Student: The target is uroporphyrinogen-III synthase from Erwiniaceae: MSILITRPEPAASELLLRLYKLGKIAWTLPLIEFIPGRDLQQLPEKLATLQPGDLVFFMSQQAVKFANPILQYNKMIWPKLLQYYAIGRSTALAINRVTNIKVYYPHKQENSEELIKIKCLQRIKGKNALILRSKIGRELLADTLKARGVKVQYSECYQRCKKKYDHTIEKNRWRNRNINTIIITSGEILQQLFTLFTPINHEEWLLSCKLLVVSERLANQAAKLGWKNIHIADSAHNDALIRALE

The starting binder is a nanobody: QVQLVESGGGSVQAGGSLRLSCAASGSLSSFAVLAWFRQAPGKGREGVAVIGPYTAYADAVKGRFTISQDNAKNTLYLQMNSLKPEDTAMYYCAAAPYYYSGRLSGYLGVMDYWGQGTQVTVSS

How does it sit on the target?

Tutor: Every structure and binding outcome here is predicted rather than measured. Numbering runs sequentially along each chain, without an antibody scheme.

The binder's CDR3 lies along a target strand, where binder Y99 and S101 form backbone hydrogen bonds with T28 and A26, and binder Y100 and V110 rest against W27. Binder Y98 reaches toward target W174, while binder D112 pairs with target R173 and R177. From CDR2, P53 and Y54 cover the target helix carrying L16, L17 and Y20.

Student: Does the binder bind better with Y99->N + V110->I?

Tutor: No, it is predicted to bind far worse. In the parent, meaning the best design so far, Y99 touches target L16 and T28, and V110 touches target W27. The variant has no reliable placement, so its contacts cannot tell us whether the polar asparagine or the larger isoleucine is responsible.

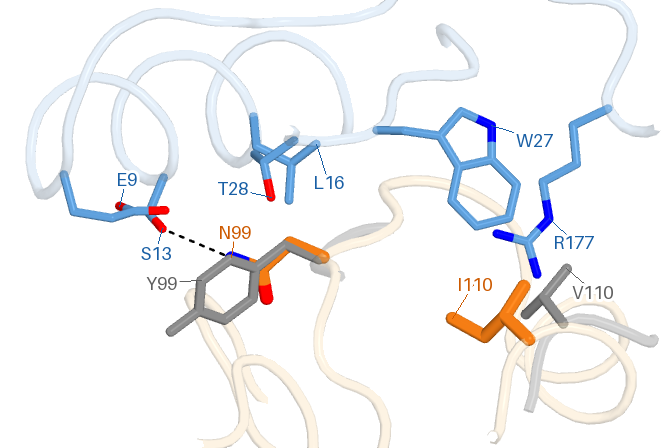
Binder Y99->N + V110->I near target L16, W27, T28 and R177, with old side chains gray, new ones orange and target residues blue. Throughout, dashed lines are the polar contacts of just the one model drawn; the description keeps to bonds found in a majority of the models.

Student: Up, down or flat: how does Y54->N + D112->S affect binding?

Tutor: Sharply down in the prediction, with no convincing complex. The variant gives up both the ring against target L17 and Y20 and the negative charge facing target R173 and R177. Either loss could matter.

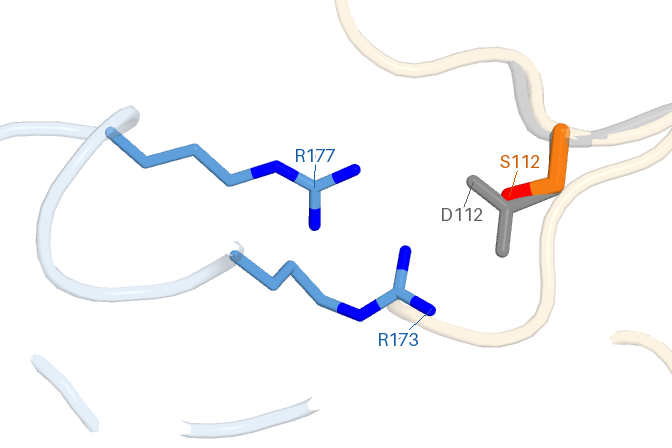
Binder D112->S, overlaid on the parent's pose, with target R173 and R177.

Student: Might V33->T be expected to bind more poorly?

Tutor: No, it should bind better, and it becomes the parent. Threonine keeps valine's branched shape and adds a hydroxyl. Neither residue at this CDR1 position makes steady contact with the target, so the contacts leave the gain unexplained.

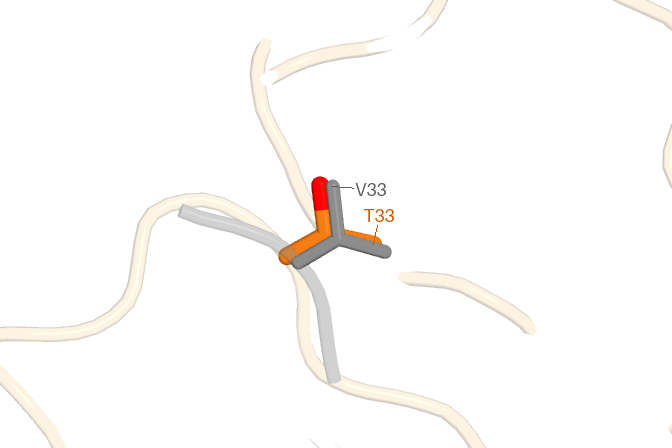
Binder V33->T, with no target residue close enough to draw.

Student: Is S101->A worth pursuing for binding?

Tutor: No, predicted binding is far worse. Binder S101 nestles against target L16, Y20 and A26 and hydrogen-bonds to the backbone of K24 and A26. Alanine removes only the hydroxyl, yet the binder no longer docks reliably. That suggests the hydroxyl's bonds anchor the loop.

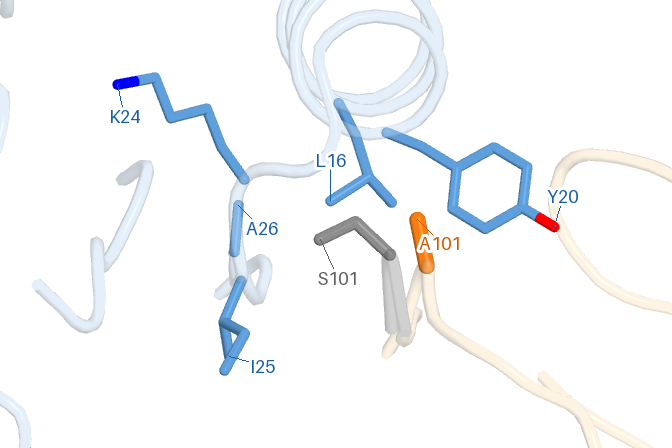
Binder S101->A with target L16, Y20, K24 and A26.

Student: Does V110->W bind more tightly than the parent?

Tutor: No, modelled binding is much weaker. In this parent, CDR3 residue V110 lies against target R177. Tryptophan may be too bulky for that space, though the variant's placement is too uncertain to show it.

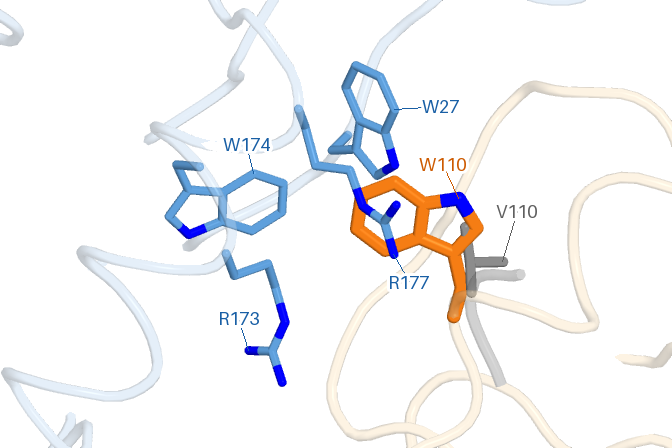
Binder V110->W with target W27, R173, W174 and R177.

Student: In short, what is the expected effect of Y54->I + Y100->W?

Tutor: Little change is expected, so the parent stays. Binder I54 keeps target Y20 and trades L17 for L16, while binder W100 still meets target W27. Both sites seem to accept another hydrophobic side chain. Elsewhere, binder P53 gains target S13, and binder Y98 exchanges target L29, Y165 and E170 for W27 and a hydrogen bond to R173, so gains and losses may cancel.

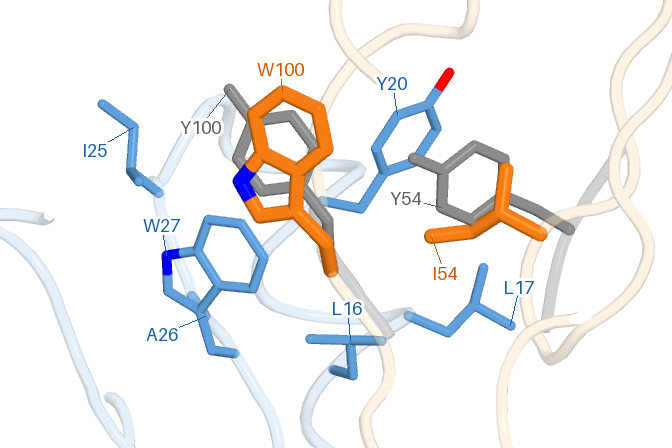
Binder Y54->I + Y100->W with target L16, L17, Y20 and W27.

Student: Is binding better with Y98->S + Y100->L?

Tutor: No, it is computed to be far worse, with no dependable arrangement. Binder Y98 sits among target L29, Y165, R173 and W174 and hydrogen-bonds to E170. Serine is probably too short to fill that site, but the ring facing target W27 disappears too.

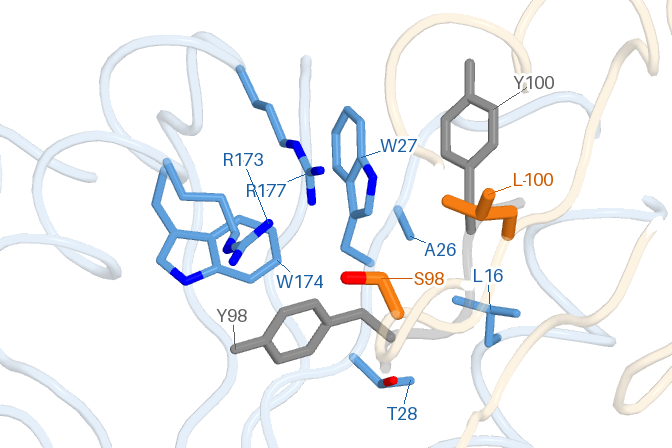
Binder Y98->S + Y100->L, overlaid on the parent's pose, with target W27, R173 and W174.

Student: Up, down or flat for Y98->K + Y100->L?

Tutor: Predicted binding is far down. Lysine could in principle pair with target E170, but it lacks tyrosine's broad face, and no clear complex emerges. Since this variant and the previous one share Y100->L, neither isolates binder position 98.

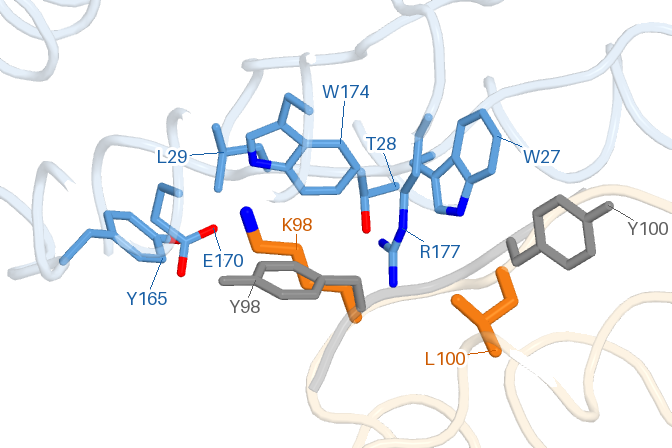
Binder Y98->K + Y100->L, overlaid on the parent's pose, with target W27, Y165, E170 and W174.

Student: Might P53->V + Y100->F bind more poorly?

Tutor: No, better binding is expected, and both mutations join V33->T in the parent. Where binder P53 touches only target L16, valine reaches S13, L16 and L17. Binder F100 keeps target W27 without a hydroxyl. Fuller coverage of the helix is a plausible reason, although either mutation could contribute.

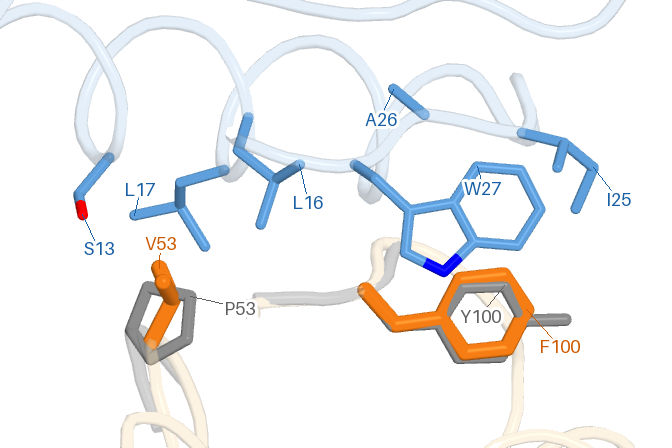
Binder P53->V + Y100->F with target S13, L16, L17 and W27.

Student: Is Y99->S + R103->M worth pursuing?

Tutor: Not for binding, which is predicted to be about the same, so neither mutation is kept. Binder S99 loses target L16 but retains the backbone bonds to T28. In CDR3, the parent's R103 touches and hydrogen-bonds to target Y20, which methionine does not, and binder Y54 also loses target L17.

These contacts appear dispensable. Position 99 may work mainly through its backbone, so losing the ring alone is unlikely to explain Y99->N + V110->I.

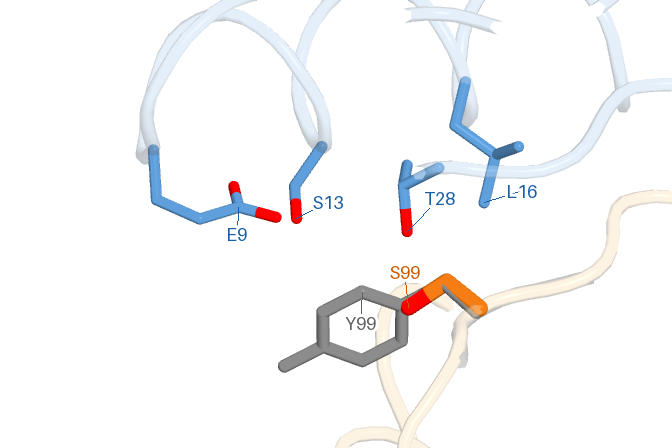
Binder Y99->S with target E9, S13, L16 and T28.

Student: Does Y98->H + F100->M bind more tightly than the parent?

Tutor: No, computed binding is much weaker. Binder H98 keeps target Y165, R173, W174 and the E170 hydrogen bond, and adds a bond to the T28 backbone, but loses its packing against L29 and E170. Binder M100 still meets target W27, while binder S101 loses its packing against target A26. With so much retained, the contacts explain the drop only partly. Perhaps the smaller ring and flexible methionine fit less snugly.

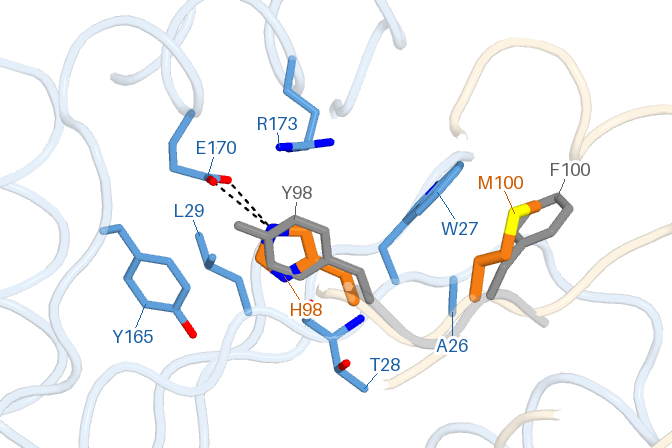
Binder Y98->H + F100->M with target W27, T28, L29, Y165 and E170.

Student: Briefly, what should Y54->E + S101->Y do to binding?

Tutor: It is expected to diminish binding greatly, leaving no trustworthy placement. Glutamate brings a charge to the hydrophobic patch at target L17 and Y20. Tyrosine puts a large ring where serine fits against the target backbone. Either could be disruptive.

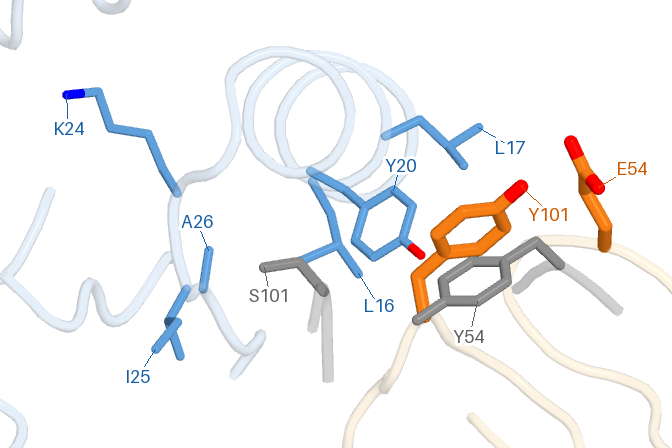
Binder Y54->E + S101->Y with target L17, Y20, K24 and A26.

Student: Does the binder do better with S101->D + R103->Y?

Tutor: No, predicted binding is far worse, and the docking is uncertain. Charged aspartate cannot donate hydrogen bonds to backbone carbonyls as serine can. Binder R103's bond to target Y20 seemed expendable earlier, so S101->D is the likelier cause, though the added tyrosine may also interfere.

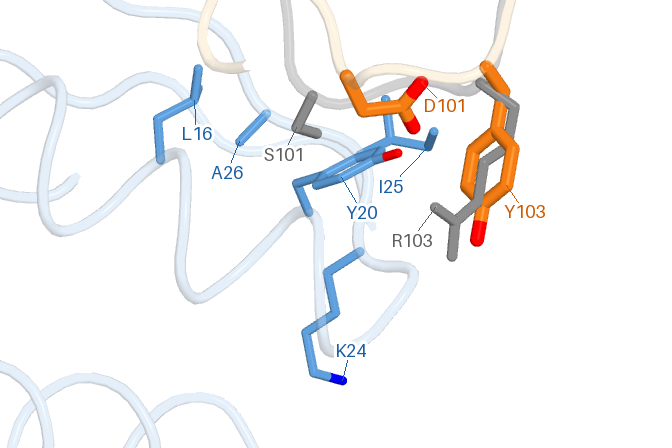
Binder S101->D + R103->Y, overlaid on the parent's pose, with target Y20, K24 and A26.

Student: Up, down or flat with A56->L + P97->L?

Tutor: Up, by prediction, and both mutations enter the parent. Neither original residue contacts the target steadily. Now L56 in CDR2 grazes target Y20, and L97 in CDR3 just brushes target R173. Binder Y98 gains target P30, while binder Y99 loses a hydrogen bond to T28 but keeps the backbone pairing. Such light contacts hardly explain the gain. Replacing proline may let the loop settle differently, but the two mutations are not separated.

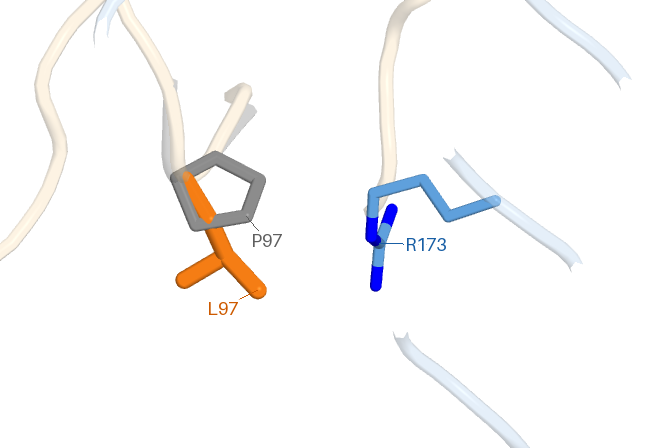
Binder P97->L with target R173.

Student: Might S101->V be expected to bind more poorly?

Tutor: Yes, far poorer binding is expected, with no settled complex. Valine has no hydroxyl for the backbone of target K24 and A26, and its branch may crowd L16 and Y20. Together with alanine's result, this points to a need for serine's small hydrogen-bond donor.

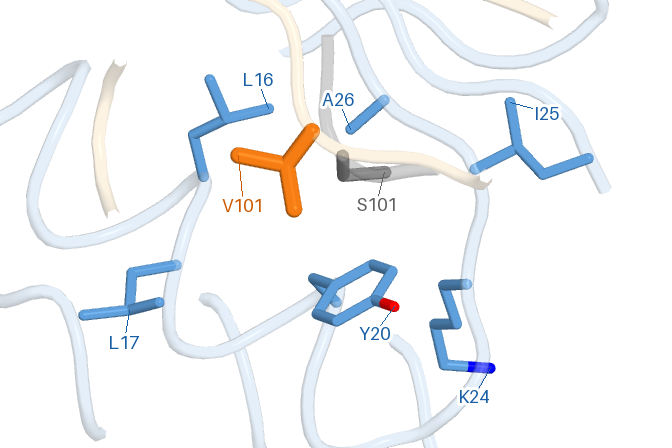
Binder S101->V with target L16, Y20, K24 and A26.

Student: Which design is best overall?

Tutor: The one carrying V33->T + P53->V + A56->L + P97->L + Y100->F. It is predicted to bind far better than the start, with a confidently modelled interface: QVQLVESGGGSVQAGGSLRLSCAASGSLSSFATLAWFRQAPGKGREGVAVIGVYTLYADAVKGRFTISQDNAKNTLYLQMNSLKPEDTAMYYCAAALYYFSGRLSGYLGVMDYWGQGTQVTVSS

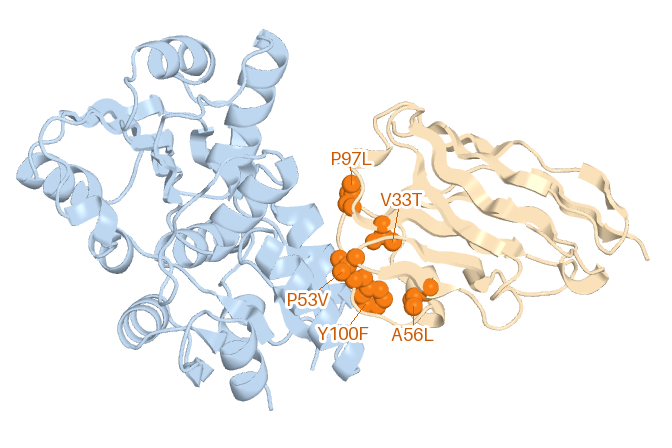
The final complex, with the target pale blue, the binder pale orange and side chains that differ from the start as orange spheres.

Student: What does this target want from a binder?

Tutor: The predictions favor a CDR3 whose backbone pairs with target A26 and T28. The clearest preference is serine at binder position 101, bonding to the backbone of target K24 and A26. They also favor tyrosine at binder 98, among target L29, Y165, R173 and W174 and bonded to E170, and an aromatic ring at binder 100 against target W27, though that evidence comes from paired mutations.

Over the target helix, they favor hydrophobic side chains at binder 53 and 54. The best design also keeps V110 beside target W27 and D112 paired with target R173, and carries T33, L56 and L97, whose roles are less clear. Binder 99 and 103 seem to allow some variation.

They disfavor replacing binder S101 or placing tryptophan at 110. Less certainly, they also argue against removing the six-membered rings at 98 and 100, making 54 polar or charged, and dropping the charge at 112.